The starting design was a 93-residue helical minibinder that laid its second and third helices across an AMP-binding enzyme from Actinomycetes. Every structure and binding outcome described here was computed by a prediction model rather than measured.

Target sequence: MRLVDRIKDLIKSGGEWISSVQLEAAILTHPDVEQVVVVARDDPRWVERPVAFVVLREHAAVTAEQLREHAAQQVASWWLPDEFVLVDAIPTTGTGKASKEALRRSLRSA

Starting binder sequence: GDEEIKAAKKEFKKKLAKAKKKFKKKGNPKGMVLVPFFSMILEALDDDDDDDVDVDDVDVDDDEDDEEEIKNLQKEGSKFMDFILAKLEEESQ

A model of the two together, with the target as the first chain:
């Protein structure tokens, strides 16, 4: 595995490298979370900041604030996503995998 | 080129091993999330060189703040990443 392949999953925020994969894993430990994808959003101060898109399990009642509190117990404070966006589904690519590019595009059009 | 990358990798492996020992002894769960992250980065450098890191000579200091220790590992790991990426880009040109 080459280092350049690993960089695809990294976010550089304020000069610090953050792992989207480990953020996703930390958020997934919450029992109400069905799926999560973390992407970078452009930020005028930090260059990039993480944003989490979360699909909740059926009948879940957890809020974005509660998900943030859960993640805060598992990762350093500067790793915490700026926003937890609750969505019905994560867009997929032609191969059926989660599309981080589609999610990044949705943040630019907001 | 290659000698600088090899030296930087060895030095960072030592820092990572020292941090791992500190986080394990103090029970620092957030630090124990960072260690596998940077271990994965070291593995991704596609280098099978044996590293002679002796954790027995690592001095553990209990008076440092947990948050500061996590910050220090993150900063050292980010410096290492920036250095390696810059050197790899140099070699590709």
């Amino acid at each position: 595995m080459r280092l350049v392949d690993r960089i695809k999953d990294l976010i550089k925020s304020g000069g610090e490298w953050i792992s989207s994969v480990q953020l996703e894993a930390a958020i997934l430990t919450h029992p109400d979370v069905e799926q999560v994808v973390v992407v970078a959003r452009d930020d005028p101060r930090w260059v990039e900041r993480p944003v989490a898109f979360v699909v909740l399990r059926e009948h879940a009642a957890v809020t974005a604030e509660q998900l943030r509190e859960h993640a805060a117990q598992q990762v350093a404070s500067w790793w915490l996503p700026d926003e937890f966006v609750l969505v019905d589904a994560i867009p997929t690519t032609g191969t059926g995998k989660a599309s981080k590019e589609a999610l990044r595009r949705s943040l630019r059009s907001a | 080129g290659d000698e600088e990358i090899k030296a930087a990798k060895k030095e960072f492996k030592k820092k990572l091993a020292k941090a791992k020992k500190k986080f394990k002894k103090k029970g620092n769960p957030k630090g124990m999330v960072l260690v596998p992250f940077f271990s994965m980065i070291l593995e991704a450098l596609d280098d099978d060189d044996d590293d002679d890191v002796d954790v027995d000579d690592v001095d553990v200091d209990d008076d440092e703040d947990d948050e500061e220790e996590i910050k220090n590992l993150q900063k050292e790991g980010s410096k290492f990443m920036d250095f390696i990426l810059a050197k790899l880009e140099e070699e590709s040109q």

From the binder's second helix, Phe37 sat among the target's Leu10, Trp17 and Trp79, while Lys30 reached toward the target's Ala72. The third helix ran from the target's Trp78, past a strand carrying Glu16 and Trp17, to a nonpolar patch at Leu3 and Ile7. A script chose mutations in the binder, and each candidate was built on, and compared with, the best design so far.

The first candidate was Q74H. The binder's Gln74 lay against the target's Glu16 and Trp78 and hydrogen-bonded to Trp78, Trp79 and the backbone of Trp17. Per the model, binding moved downward. The variant could not be placed with confidence, perhaps because a rigid ring cannot present hydrogen-bonding groups where glutamine's flexible amide does.

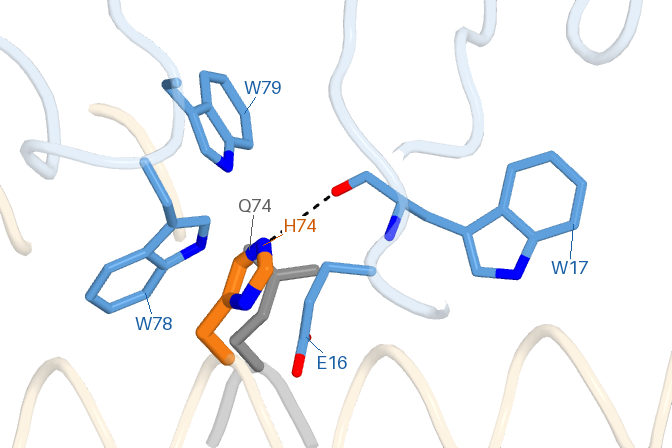
Q74H is shown with the old side chain in gray, the new one in orange, and the target's Glu16, Trp17, Trp78 and Trp79 in blue. The close-ups each come from a single predicted structure, whose polar contacts are dashed; the text counts only contacts that most of the models share.

E67S shortened a third-helix glutamate that only grazed the target's Ser77 and Trp78. In the prediction, the variant behaved as a severely compromised binder, with no dependable position on the target. Such slight contacts do not explain so large a loss.

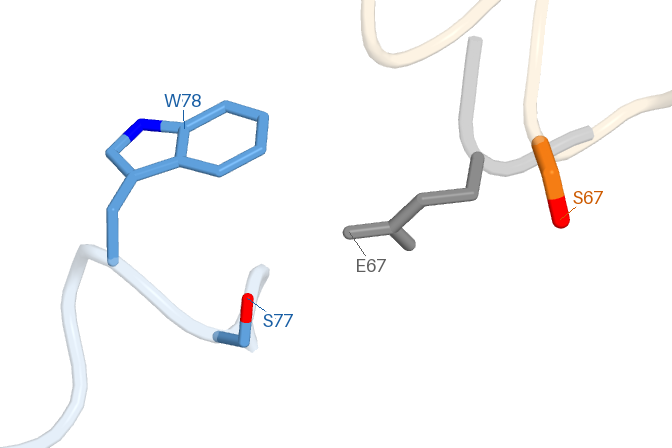
E67S is shown beside the target's Ser77 and Trp78.

K30A trimmed a lysine that hydrogen-bonded to the backbone of the target's Ala72 and rested on Gln73 and Val75. From what the model said, it likely diminished binding a great deal, and the arrangement of the complex became uncertain. Those target residues lie where a helix ends, and the exposed carbonyls there probably welcome a long, positively charged side chain.

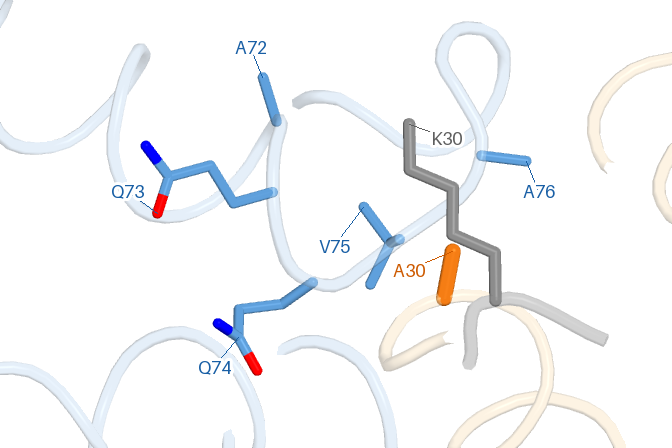
K30A is shown with the target's Ala72 through Ala76.

Q74Y put tyrosine in place of the glutamine bonded to the target's Trp78, Trp79 and Trp17 backbone. According to the prediction, this variant bound far worse than the starting design. No reliable binding geometry emerged. Like histidine, tyrosine probably could not reproduce the amide's bonds, and its larger ring may have crowded the tryptophans.

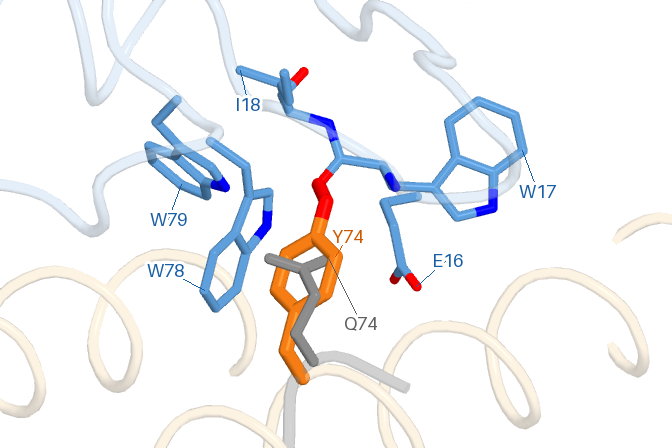
Q74Y is shown among the target's Glu16, Trp17, Ile18, Trp78 and Trp79.

Next came D2K, a charge reversal in the binder's first helix, at a position with no lasting target contact. Predicted binding was essentially unaffected, and the mutation was not kept. Lysine found no partner either, presumably being too distant for its charge to matter.

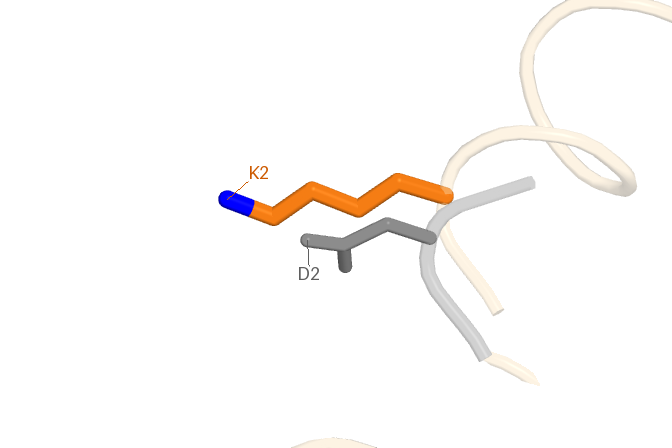
D2K is shown with no target residue close enough to draw.

K71R exchanged one positive side chain for another where the binder's Lys71 leaned on the target's Trp78. The calculation suggested better binding, and this became the best design so far. Arg71 leaned on the same tryptophan, so the contacts alone do not explain the gain, though arginine's flat, charged tip may suit an aromatic face better.

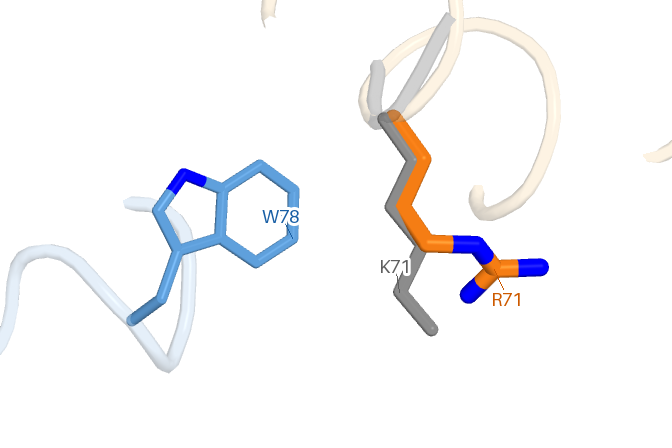
K71R is shown next to the target's Trp78.

With Arg71 in place, M81D put an acid where methionine had lain against the target's Trp17. Modelled binding dropped steeply relative to the best design so far, and the binder had no convincing placement. Aspartate likely gave up nonpolar packing while bringing a charge into a spot sheltered from water.

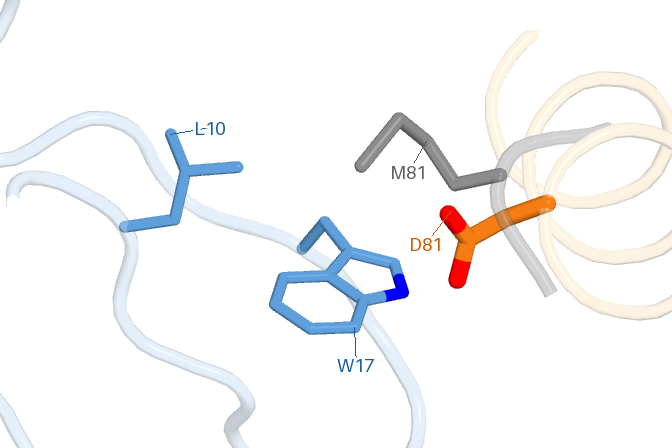
M81D, laid onto the earlier design's pose, is shown with the target's Leu10 and Trp17.

F37Y added a hydroxyl to the ring nestled among the target's Leu10, Trp17, Ser19, Gln22 and Trp79. The variant behaved as a weaker binder in the model. Tyr37 traded packing against Trp17 for a hydrogen bond to its backbone, and the binder's Leu85 lost touch with the target's Leu3. Accommodating the hydroxyl may have shifted the binder, costing more than the new bond repaid.

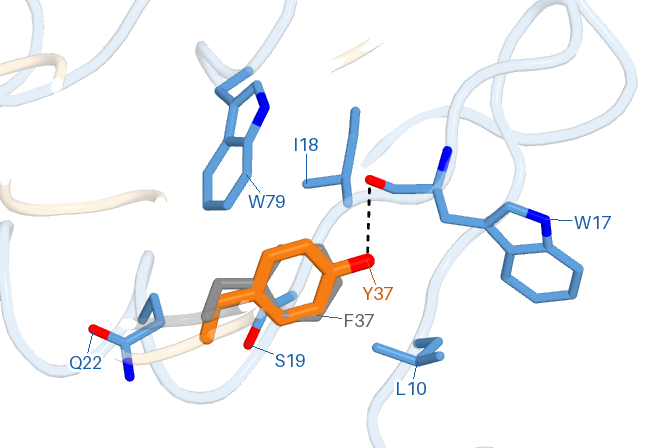
F37Y is shown among target residues including Leu10, Trp17, Ser19 and Trp79.

D82W replaced an aspartate that formed a salt bridge with the target's Lys12 and a hydrogen bond with Trp17. Going by the model, it likely reduced binding sharply, leaving no trustworthy picture of the complex. A bulky, neutral tryptophan probably could not stand in for the carboxylate in either interaction.

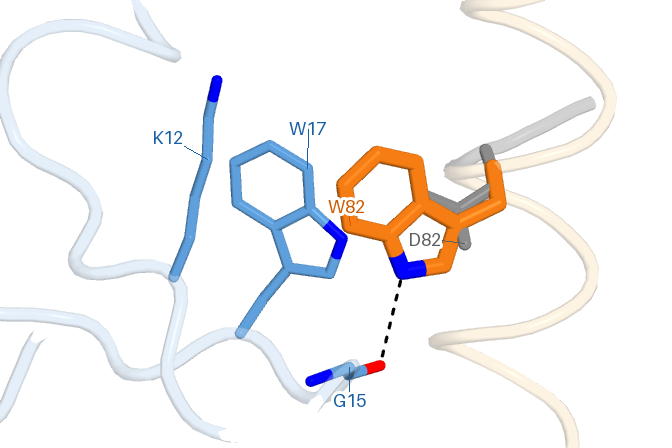
D82W is shown with the target's Lys12, Gly15 and Trp17.

P36N changed a second-helix proline that just brushed the target's Gln22. The variant was predicted to bind better than the best design so far, and Asn36 was carried forward with Arg71. Asparagine also merely brushed Gln22, and the binder's Met40 came away from the target's Arg6, so the contacts offer no explanation. Proline lacks the backbone hydrogen that a helix uses for bonding, and replacing it may have let this one settle.

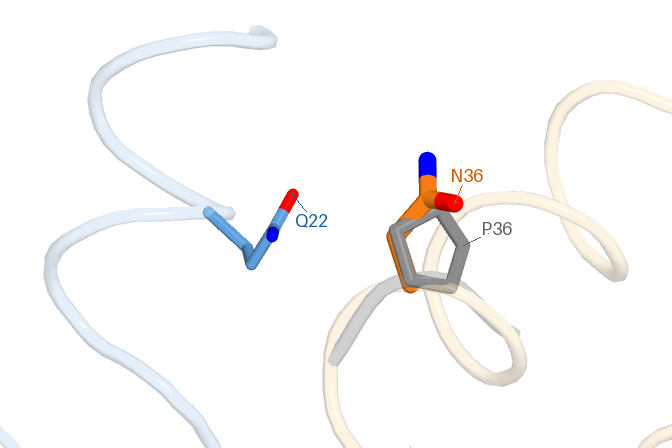
P36N is shown near the target's Gln22.

A44V enlarged an alanine that, in this design, rested on the target's Leu3. Computed binding was diminished. Val44 touched the target's Arg2 as well as Leu3, but the binder's Leu45 left Leu3, and its Ile70 and Arg71 left the target's Trp78. The branched side chain may have acted as a wedge, disturbing even the far end of the interface.

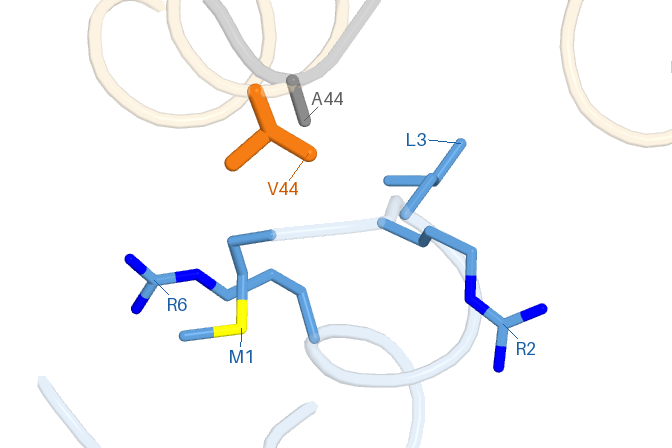
A44V is shown with the target's Met1, Arg2, Leu3 and Arg6.

L88F placed a ring late in the third helix, where leucine scarcely reached the target's Leu3. The model suggested roughly unchanged binding, so the mutation was left out. Phe88 did settle against Leu3, but the binder's Ala44 lost its contact with that residue, and the two effects may have cancelled.

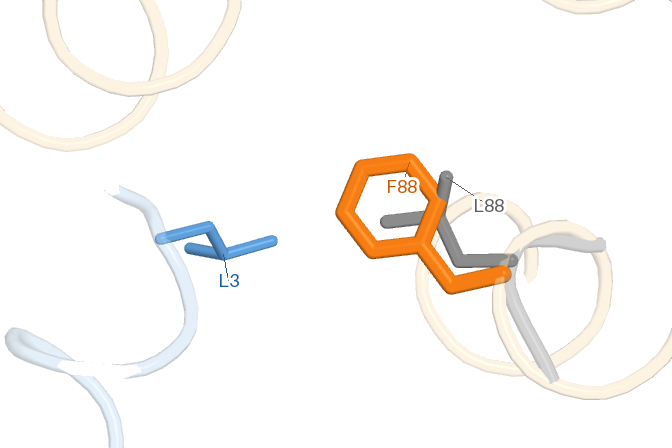
L88F is shown beside the target's Leu3.

L34Q put a polar amide where leucine had pressed against the target's Trp79. Per the model, binding declined. Gln34 still touched Trp79, but the binder's Gln74 lost its hydrogen bond to that ring, and its Ser78 no longer packed against the target's Glu16. A nonpolar neighbor for Trp79 may help keep the nearby polar contacts aligned.

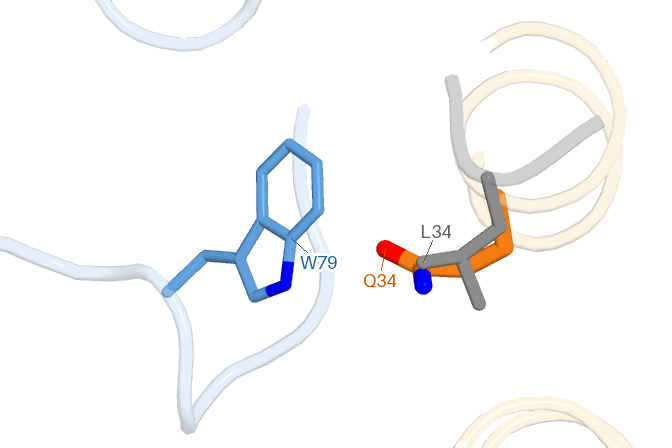
L34Q is shown with the target's Trp79.

K30N substituted asparagine for the lysine that met the target's Ala72 backbone, Gln73 and Val75. It behaved as a much poorer binder in the prediction, which could not settle on how it docked. Since alanine had fared similarly, the site probably depends on lysine's reach, its charge or both.

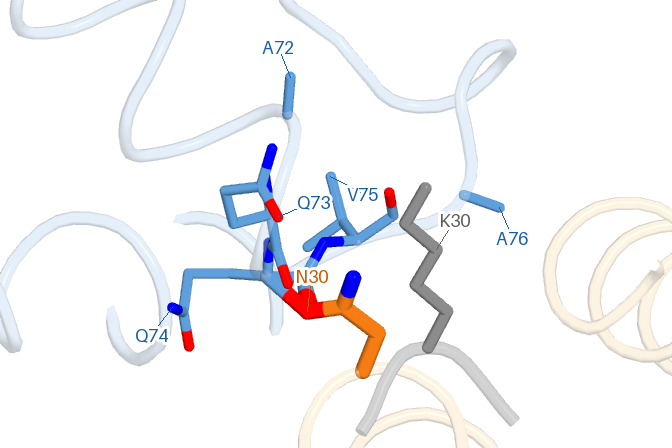
K30N is shown alongside the target's Ala72 through Ala76.

F37N swapped in a small polar side chain for the ring, which now contacted the target's Leu10, Trp17, Ile18, Ser19 and Trp79. By the model's account, this likely weakened binding. Asn37 reached only Ser19 and Trp79, and the binder's Ile41 parted from the target's Leu3. The largely nonpolar pocket was probably left underfilled.

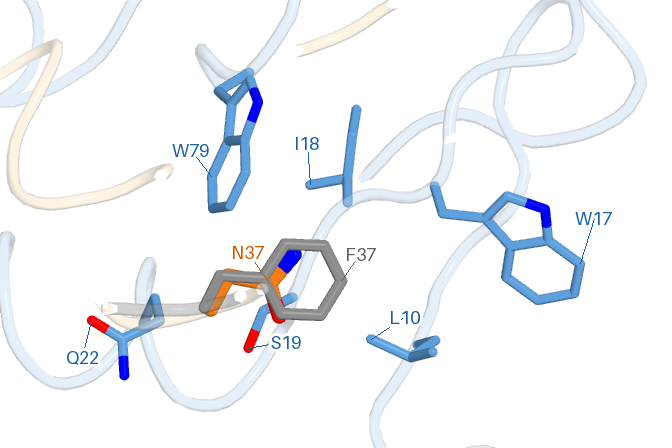
F37N is shown among target residues including Leu10, Trp17, Ser19 and Trp79.

F37W put a larger ring in place of that same phenylalanine, between the target's Leu10, Trp17 and Trp79. According to the prediction, it bound worse than the best design so far. Trp37 kept the old contacts and added the target's Gln22, yet the binder's Leu85 lost the target's Leu3, just as with tyrosine. Extra bulk here may prop the third helix away from the surface.

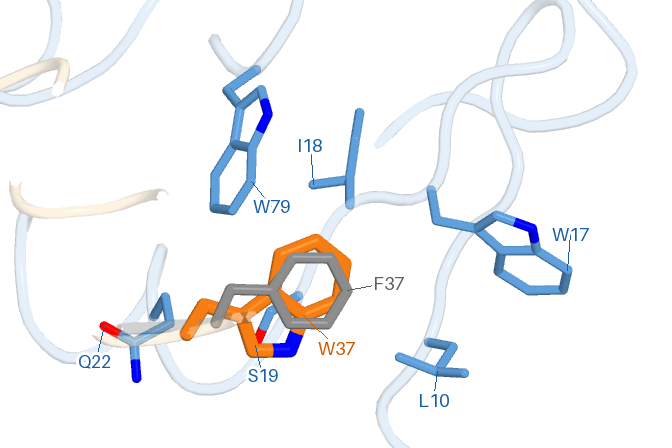
F37W is shown among target residues including Leu10, Trp17, Gln22 and Trp79.

M81L replaced the methionine on the target's Trp17 with a branched side chain of similar size. Predicted binding was about the same, and methionine stayed. Leu81 touched the target's Leu3 and Trp17, while the binder's Ile70 and Arg71 slipped off the target's Trp78. Set beside the aspartate result, this suggests that nonpolar character matters more here than exact shape.

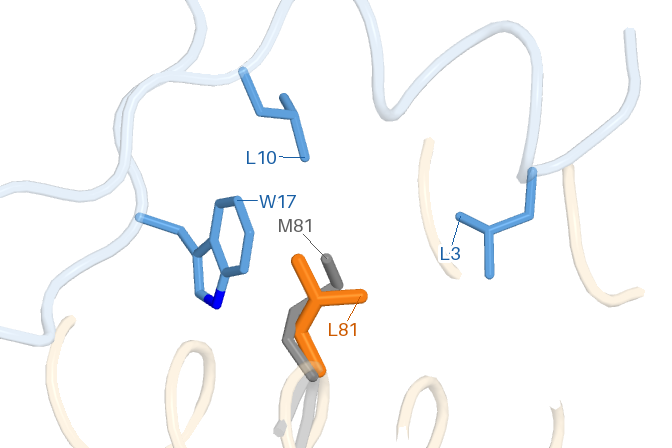
M81L is shown with the target's Leu3, Leu10 and Trp17.

L88E introduced an acid where leucine made only glancing contact with the target's Leu3. The calculation pointed to better binding, and the mutation was kept. Glu88 lay against the target's Arg2 and Leu3, hydrogen-bonded to the backbone of Leu3 and Val4, and bonded to Arg2 through its own backbone. The binder's Met81 and Ile84 gained contact with the target's Leu3, and Leu85 with the target's Val4, although the binder's Ala44 let go of Leu3.

The target's Leu3 and Val4 begin a helix, where free backbone NH groups are natural partners for a carboxylate. Glutamate probably capped that helix, which neither leucine nor phenylalanine could do, and drew the neighboring nonpolar residues closer.

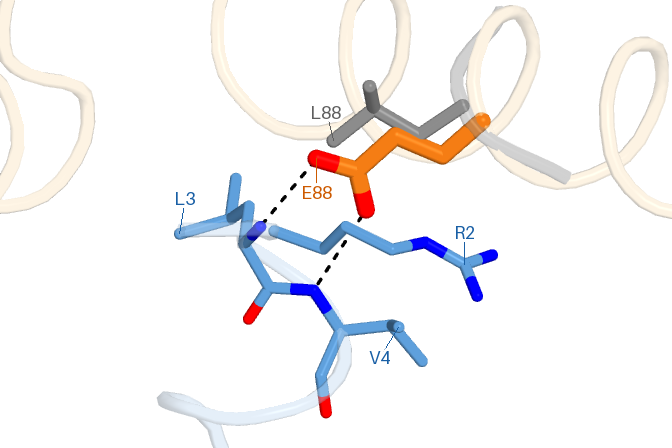
L88E is shown with the target's Arg2, Leu3 and Val4.

K13R altered a first-helix lysine that had no persistent contact with the target. Modelled binding moved neither up nor down to any real extent, and the mutation was dropped. Arginine also stayed clear of the interface, which probably explains why a swap that helped at binder position 71 did nothing here.

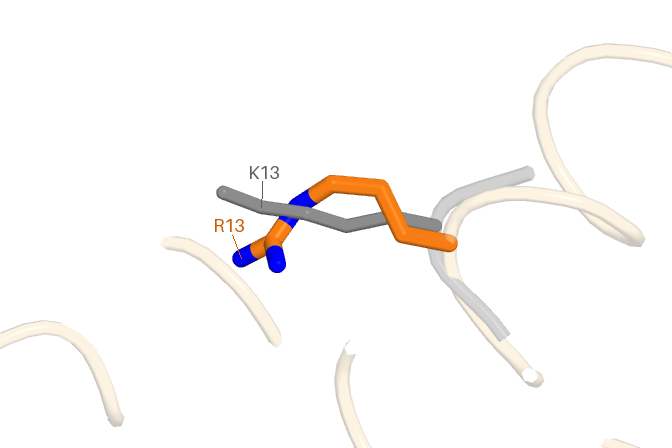
K13R is shown without target residues, as none was near enough to draw.

The best design overall carried K71R, P36N and L88E. It was predicted to bind far better than the starting design, with a confidently modelled interface.

Final binder sequence: GDEEIKAAKKEFKKKLAKAKKKFKKKGNPKGMVLVNFFSMILEALDDDDDDDVDVDDVDVDDDEDDEEEIRNLQKEGSKFMDFILAKEEEESQ

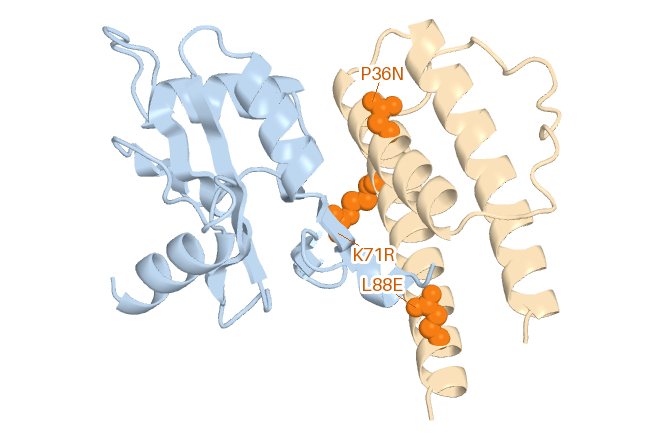
The whole final complex is shown with the target in pale blue, the binder in pale orange, and the side chains that differ from the start as orange spheres.

Against this target, the predictions favor a nonpolar core that fits closely. At binder position 37, phenylalanine suited the target's Leu10, Trp17 and Trp79 better than larger rings or a small amide. Around it, the model preferred leucine at 34, methionine or leucine at 81, and a small alanine at 44, while the binder's Ile41, Leu45, Ile84 and Leu85 covered the target's Leu3.

They also favor polar anchors, several of them aimed at the target's backbone. The binder's Lys30 met the end of one target helix and Glu88 the start of another. Its Gln74 linked the target's Trp17 backbone to Trp78 and Trp79, Asp82 paired with the target's Lys12, and Arg71 lay on the target's Trp78. Glutamate at binder position 67 and asparagine rather than proline at 36 were preferred too, for less clear reasons. The predictions argue against shortening those anchors or turning them into rings, putting polar groups in the core, and adding bulk that gains a local contact while loosening others.